# Mutations at the interface of a minibinder and a DUF302 protein

The surface covered by the binder spanned a β-sheet and the neighboring C-terminal helix of a DUF302 domain-containing protein from Salinicoccus roseus. The 63-residue minibinder laid its first helix across a largely nonpolar patch and paired its second strand with an edge of the sheet.

Target sequence: MRHFDIKETLESKGLEFDQPYRVLEVCNPQEGKKVLEENQMVGYFLPCKMVVYEGAGTTKIGLPKPTALIEMVKDDSLKQFAQDMEDRLITCMDRAV

Starting binder sequence: QKKKKKFKFLVKILIIFLKNLLGGGEEEEEAVRIARRMVRRVVRHENDDFYEYEIEFDEEEEQ

Predicted starting complex, target first:
Amino acid sequence: MRHFDIKETLESKGLEFDQPYRVLEVCNPQEGKKVLEENQMVGYFLPCKMVVYEGAGTTKIGLPKPTALIEMVKDDSLKQFAQDMEDRLITCMDRAV
Amino acid sequence: QKKKKKFKFLVKILIIFLKNLLGGGEEEEEAVRIARRMVRRVVRHENDDFYEYEIEFDEEEEQ
Repeated sequence: MRHFDIKETLESKGLEFDQPYRVLEVCNPQEGKKVLEENQMVGYFLPCKMVVYEGAGTTKIGLPKPTALIEMVKDDSLKQFAQDMEDRLITCMDRAV
Repeated sequence: QKKKKKFKFLVKILIIFLKNLLGGGEEEEEAVRIARRMVRRVVRHENDDFYEYEIEFDEEEEQ
């Protein structure tokens, strides 16, 4: 799994960005392979991401709903995959915080 | 600052959790306990398209 420190990346390119801001890739390679074989368009938004940043004195963790993302592909065969992924992500978040 | 340490630790815990995606070993359960000790309050928001959690760390929210 990969993650990107946006503050560090922007600063390495000479841009000022004082906000801690990280993007985390949510990835299960076996499931990713399976769903991409069903419909390659899911690669337009896979791997799913979770964003963690600090602003206004608090830390925020945000993520797009996989069930919302999958609607853009308009492929009903993928709705259960998206629901299962979303359920697992919410469980992970509820346990981590 | 202590806020930056807690931010980095939270990110580390989330990375560990997301790598397994399944949750649930003894190591991961202990990491969860540690993370919960440093988090004072969590507010969950959602709309049609996003989930968002707002985290207040302990020690840094006295104001």

All structures and outcomes were computed, and none was confirmed by experiment. Each design was compared with the parent sequence, the best one found up to that point. Mutations were always in the binder, and target residues are identified as such.

## 1. Positions 19, 36, 46 and 51

Leucine in place of Lys19, methionine in place of Arg36, glycine in place of Glu46 and phenylalanine in place of Tyr51 were evaluated together, and the predicted effect on binding was unfavorable. Gly46 lost the salt bridge to target Lys65. Phe51 kept its strand pairing but lacked the hydroxyl that had bonded to target Glu86. These polar losses may have outweighed a new contact between Met36 and target Ala96, while position 19 stayed against target Met1.

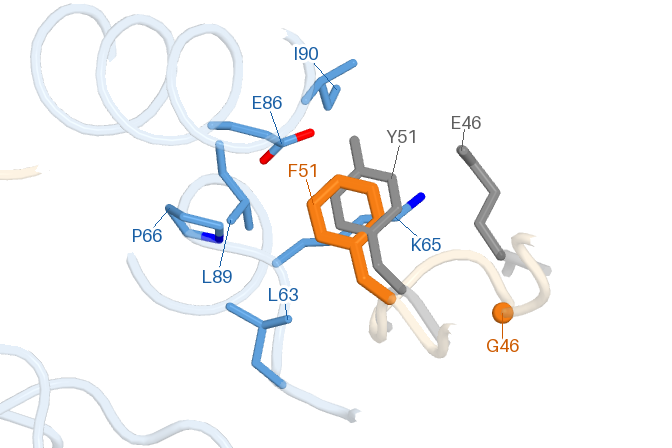
Phenylalanine in place of Tyr51 and glycine in place of Glu46 near target Lys65, Glu86 and Ile90, with old side chains gray, new ones orange and target residues blue. Throughout, dashed lines are the polar contacts of just the one model drawn; the text goes by what most predictions agree on, which may be fewer bonds.

## 2. Positions 52 and 55

The verdict on arginine in place of Glu52 and proline in place of Ile55 was reduced predicted binding. Both sat in the second strand. Proline has no amide hydrogen and fits poorly in a sheet, and the backbone hydrogen bond to target Thr59 disappeared. Nearby Glu54 and Phe57 lost hold of target Thr58 and Thr59, suggesting a loosened strand, although Arg52 came to rest against target Lys60.

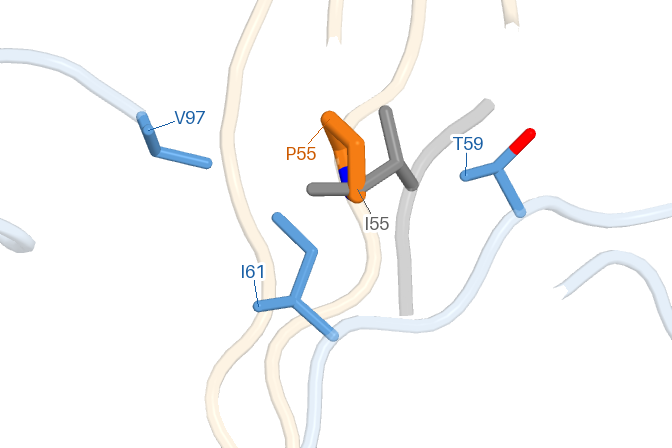
Proline in place of Ile55, with target Thr59, Ile61 and Val97.

## 3. Positions 7 and 55

The design with isoleucine in place of Phe7 and methionine in place of Ile55 was modelled as a compromised binder. The Phe7 ring, on the first helix, had spread across target Pro20, Val52, Tyr53, Glu54 and Thr59, and the smaller isoleucine no longer reached Thr59. Met55 preserved the backbone bond, but its side chain also left that threonine. Poorer coverage there was a plausible cause.

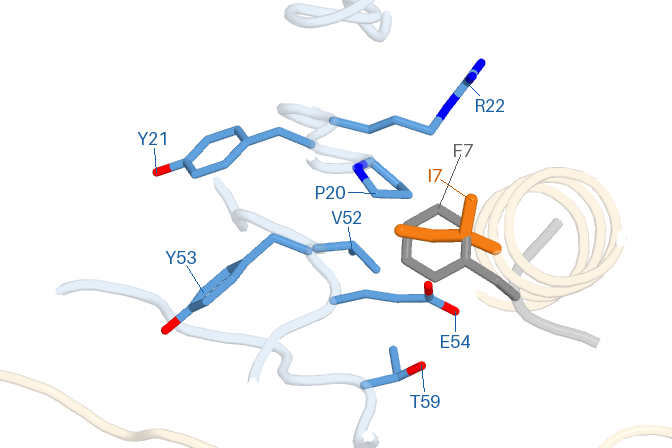
Isoleucine in place of Phe7, with target Pro20, Val52, Tyr53 and Thr59.

## 4. Positions 36 and 57

Tyrosine in place of Arg36 and asparagine in place of Phe57 weakened predicted binding. Arg36, in the second helix, had only grazed the target's C-terminus, whereas Phe57 had rested on target Thr59. Asparagine offers much less nonpolar surface than phenylalanine, but the complex was modelled too uncertainly for contacts to explain the result.

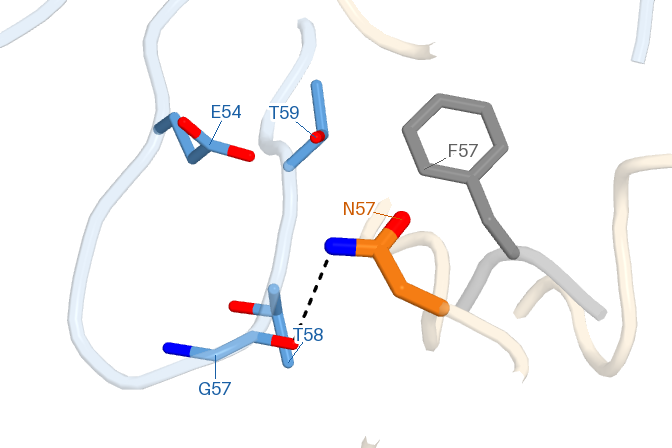
Asparagine in place of Phe57, with target Glu54, Thr58 and Thr59.

## 5. Positions 7, 44, 51 and 61

For arginine in place of Phe7, glutamate in place of Arg44, histidine in place of Tyr51 and leucine in place of Glu61, the computed call was unfavorable. Arg7 traded the ring's broad contact for a salt bridge to target Glu54, and His51 lost the bond to target Glu86. Glu44 withdrew from target Asp94, which carries the same charge. Position 61 stayed clear of the target.

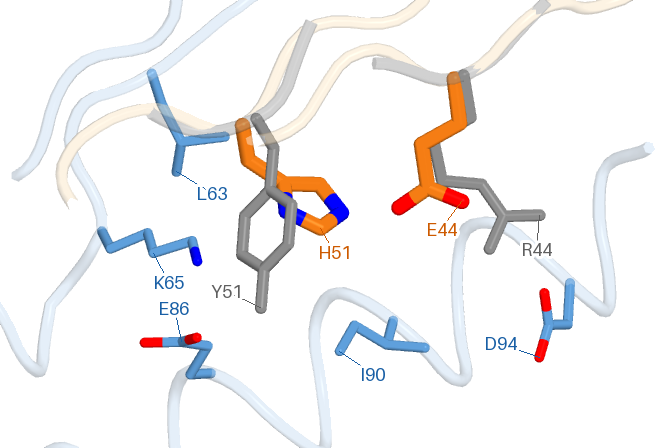
Histidine in place of Tyr51 and glutamate in place of Arg44, with target Leu63, Glu86 and Asp94.

## 6. Positions 10 and 15

With phenylalanine in place of Leu10 and alanine in place of Ile15, the verdict was essentially unchanged predicted binding. The larger Phe10 reached target Ile61, while Ala15 gave up most of the isoleucine's contact with target Met1, His3 and Leu24. Gain and loss along the first helix may have cancelled, and the parent sequence was retained.

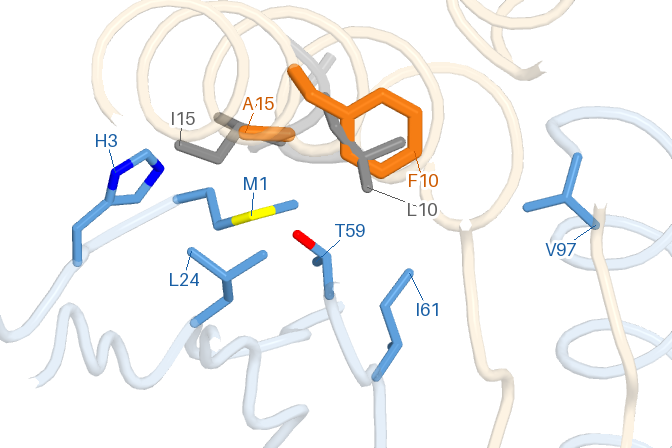
Alanine in place of Ile15 and phenylalanine in place of Leu10, with target Met1, His3, Leu24 and Ile61.

## 7. Positions 17 and 35

The design with leucine in place of Phe17 and methionine in place of Ala35 was modelled as an improved binder. Leu17 kept contact with target Arg95 and Ala96 and added Cys92, while Met35, like the alanine, only brushed Ala96. Ile13, Leu18 and Arg36 also gained contacts with the target's C-terminal helix. The smaller leucine may have let the binder settle closer, although neither mutation was tested alone. This design became the parent sequence.

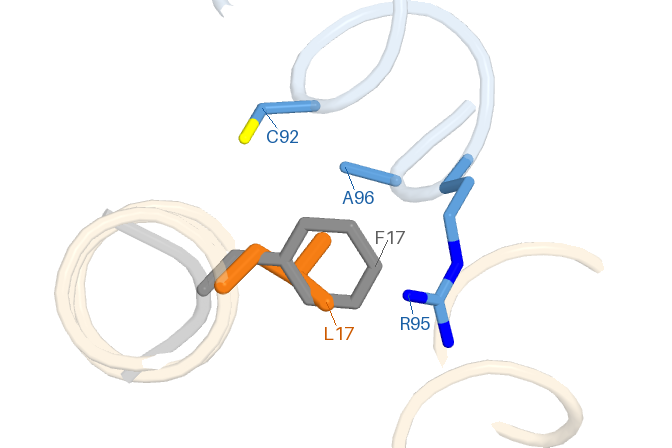
Leucine in place of Phe17, with target Cys92, Arg95 and Ala96.

## 8. Positions 49 and 50

Histidine in place of Asp49 and glycine in place of Phe50 left predicted binding about the same. Position 49, in the loop before the second strand, bonded to target Lys65 through its backbone, which histidine did equally well. Phe50 had made only glancing contact in the parent sequence, so its ring probably contributed little. Neither mutation was kept.

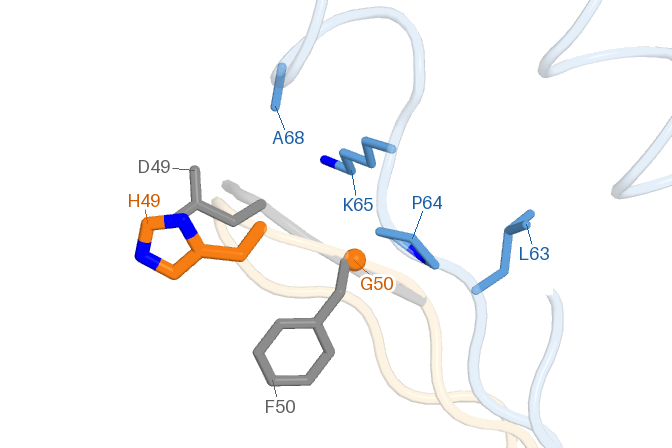
Histidine in place of Asp49 and glycine in place of Phe50, with target Leu63, Pro64 and Lys65.

## 9. Positions 7, 10, 44 and 53

Tyrosine in place of Phe7, methionine in place of Leu10, glycine in place of Arg44 and phenylalanine in place of Tyr53 were evaluated together, and the prediction was strongly unfavorable. Target Asp94 lost both its salt bridge with Arg44 and its hydrogen bond with Tyr53. Tyr7 bonded to the backbone of target Val52 but left Arg22 and Thr59, and Met10 drew back from target Ile61. The large drop may have reflected these losses combined.

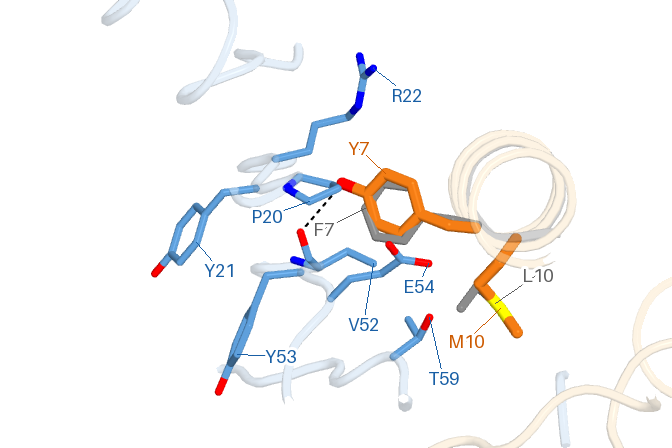
Tyrosine in place of Phe7 and methionine in place of Leu10, with target Pro20, Arg22, Val52 and Thr59.

## 10. Positions 21 and 53

The verdict on isoleucine in place of Leu21 and phenylalanine in place of Tyr53 was little change in predicted binding. Phe53 again lost the hydrogen bond to target Asp94, but this time stayed against Met93, Asp94 and Val97. Ile21, in the loop after the first helix, added target Thr91 to Arg88 and Cys92. The hydroxyl thus appeared dispensable in this setting, with Arg44 present. The parent sequence stood.

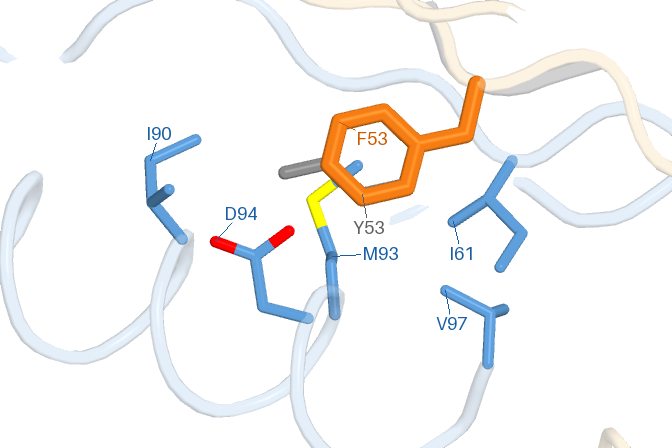
Phenylalanine in place of Tyr53, with target Ile61, Met93, Asp94 and Val97.

## 11. Positions 14 and 39

The design with tyrosine in place of Leu14 and leucine in place of Val39 was predicted to be a poorer binder. Leu14 had lain among target Met50, Ile61 and Ala96. Tyrosine left Met50 and bonded to the backbone of target Met93, while Ile13 and Leu17 lost contacts with that helix, suggesting that the ring was too bulky. Leu39 made firmer contact with target Val97.

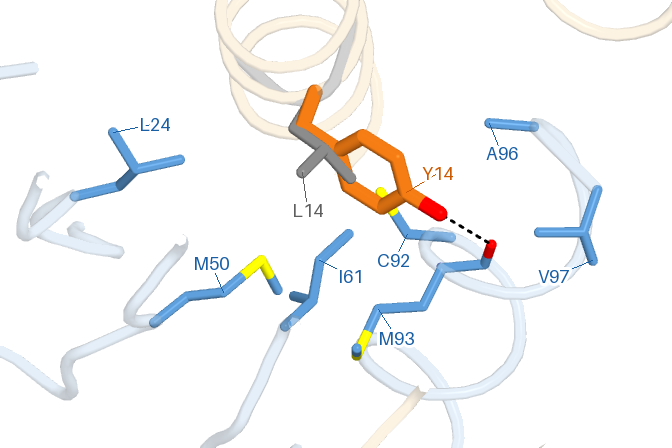
Tyrosine in place of Leu14, with target Met50, Ile61, Met93 and Ala96.

## 12. Positions 51 and 52

Leucine in place of Tyr51 and proline in place of Glu52 lowered predicted binding. Leu51 kept the backbone bond to target Leu63 but no longer reached Glu86. Pro52 gave up the salt bridge to target Lys60 and the hydrogen bond to target Tyr53, and put a residue ill-suited to sheets in the paired strand. Either mutation could have been responsible.

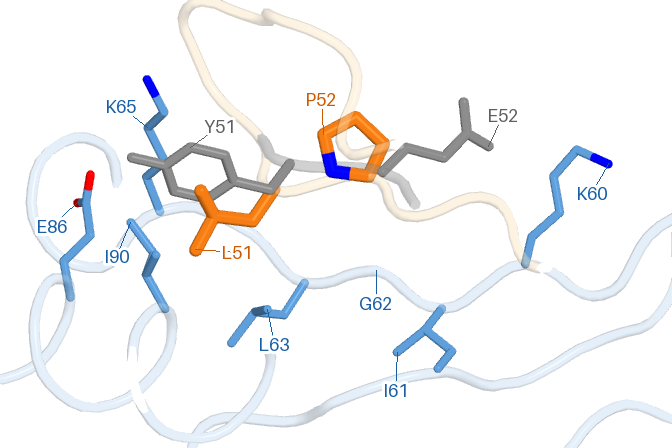
Leucine in place of Tyr51 and proline in place of Glu52, with target Lys60, Leu63 and Glu86.

## 13. Positions 10 and 36

For methionine in place of Leu10 and leucine in place of Arg36, the computed call was unfavorable. Arg36 had donated hydrogen bonds to the backbone of target Asp94 and Arg95, where a helix end exposes carbonyl groups. Leucine could not do so and kept only the contact with target Val97. Met10 added target Thr59 to Ile61, making position 36 the likelier cause.

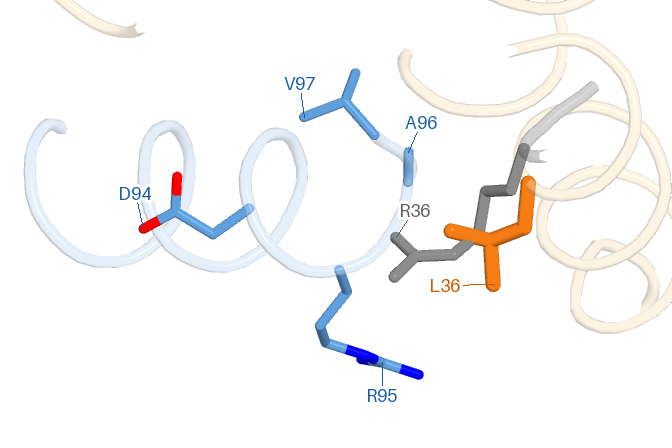
Leucine in place of Arg36, with target Asp94, Arg95 and Val97.

## 14. Positions 13, 36, 42 and 51

With glutamate in place of Ile13, tyrosine in place of Arg36, alanine in place of Val42 and phenylalanine in place of Tyr51, the verdict was reduced predicted binding. The charged Glu13 left target Ala96, and Leu17 and Leu18 also lost contacts nearby. Tyr36 exchanged the arginine's hydrogen bonds for a backbone pairing with target Ala96, while Ala42 still touched target Val97. Phe51 again lacked the bond to target Glu86, a loss shared by every replacement of Tyr51.

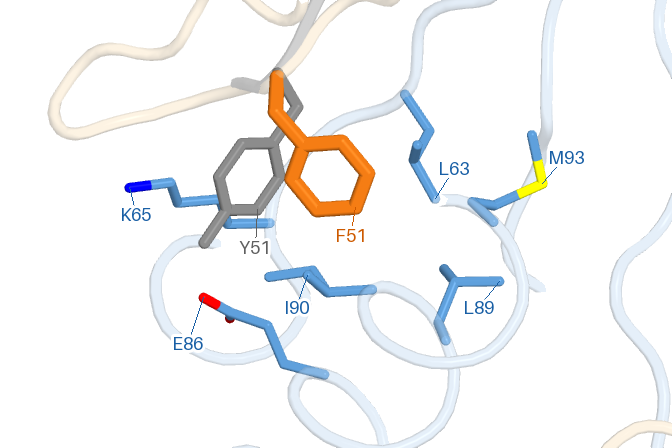
Phenylalanine in place of Tyr51, with target Leu63, Lys65, Glu86 and Ile90.

## 15. Positions 11 and 47

The design with glutamate in place of Val11 and tryptophan in place of Asn47 was modelled as a compromised binder. Glu11 formed a salt bridge with target Arg22 and touched Leu24, but abandoned target Val52. The cost of placing a charge on the helix's nonpolar face may have exceeded that gain. Trp47 preserved the backbone hydrogen bond to target Lys65.

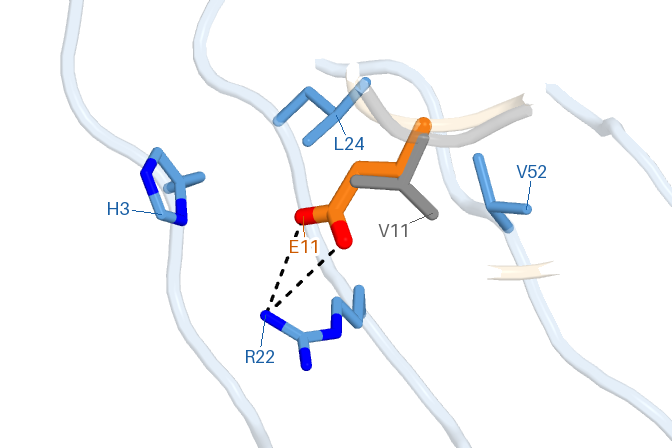
Glutamate in place of Val11, with target Arg22, Leu24 and Val52.

## 16. Positions 17, 39, 49 and 50

Alanine in place of Leu17, isoleucine in place of Val39, asparagine in place of Asp49 and glycine in place of Phe50 weakened predicted binding. Ala17 was too short to cover target Cys92, Arg95 and Ala96 as leucine had. Ile39 gained contact with target Val97, and positions 49 and 50 behaved as in design 8, which pointed to Ala17 as the probable cause.

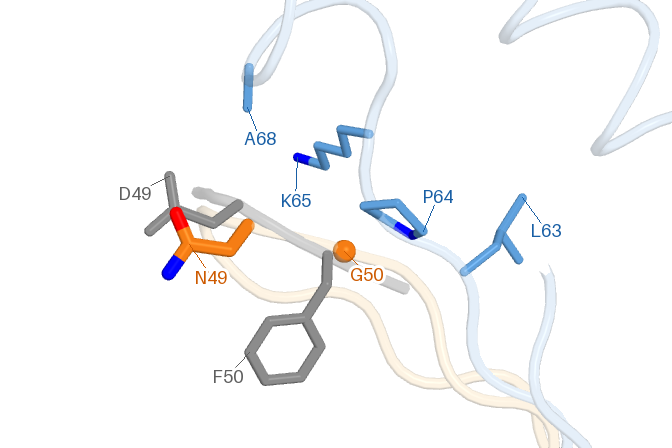
Asparagine in place of Asp49 and glycine in place of Phe50, with target Leu63, Pro64 and Lys65.

## 17. Positions 21, 35, 48 and 49

Isoleucine in place of Leu21, serine in place of Met35, lysine in place of Asp48 and histidine in place of Asp49 were evaluated together, and the predicted effect was favorable. The small, polar Ser35 hydrogen-bonded to the backbone of target Ala96, which methionine had only skimmed, and Arg36 settled against target Arg95. Ile21 kept target Arg88 but lost Cys92, while the contacts of positions 48 and 49 were unchanged. The serine bond was a plausible explanation, though it was not isolated. All four mutations entered the parent sequence.

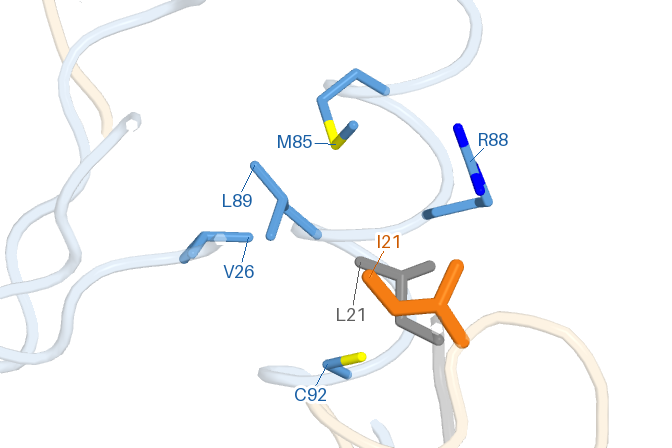
Isoleucine in place of Leu21, with target Arg88, Leu89 and Cys92.

## 18. Positions 28 and 42

The verdict on glycine in place of Glu28 and alanine in place of Val42 was reduced predicted binding. Position 28 remained away from the target and Ala42 still touched target Val97, so their contacts did not explain the result. Glycine tends to destabilize helices and alanine suits strands less than valine does, so the binder's own fold may have suffered.

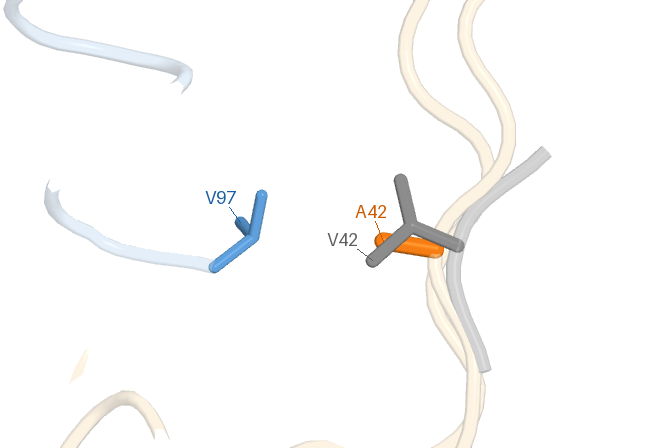
Alanine in place of Val42, with target Val97.

## The best design and what the target favors

Design 17 was the best overall, with a confidently modelled interface and far better predicted binding than the starting sequence. It differed from the start at Leu17, Ile21, Ser35, Lys48 and His49.

Final binder sequence: QKKKKKFKFLVKILIILLKNILGGGEEEEEAVRISRRMVRRVVRHENKHFYEYEIEFDEEEEQ

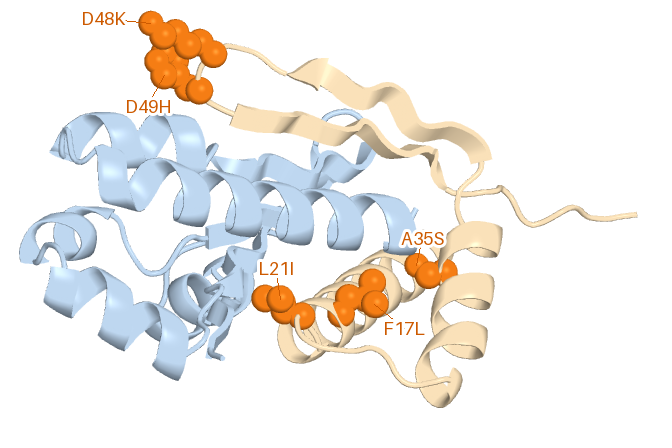
The whole final complex, with the target pale blue, the binder pale orange and the side chains that differ from the start as orange spheres.

Because mutations came in groups, preferences at single positions remained inferences. The predictions favored a nonpolar face on the binder's first helix: phenylalanine at position 7 over target Pro20 and Val52, valine at 11, and mid-sized aliphatic residues at 13, 14, 17 and 18 against the target's sheet and C-terminal helix. They also favored an intact second strand, paired through binder positions 51, 53 and 55 with target Leu63, Ile61 and Thr59.

Around this core, the favored polar contacts joined binder Tyr51 to target Glu86, binder Glu46 to target Lys65, binder Arg44 to target Asp94, and binder Ser35 and Arg36 to the target's C-terminal backbone. Positions 49 and 50 appeared tolerant, and position 53 accepted phenylalanine in one setting. The predictions argued against proline in the paired strand, charges on the nonpolar helix face, a bulky ring at 14, alanine at 17 or 42, and removal of both polar partners of target Asp94.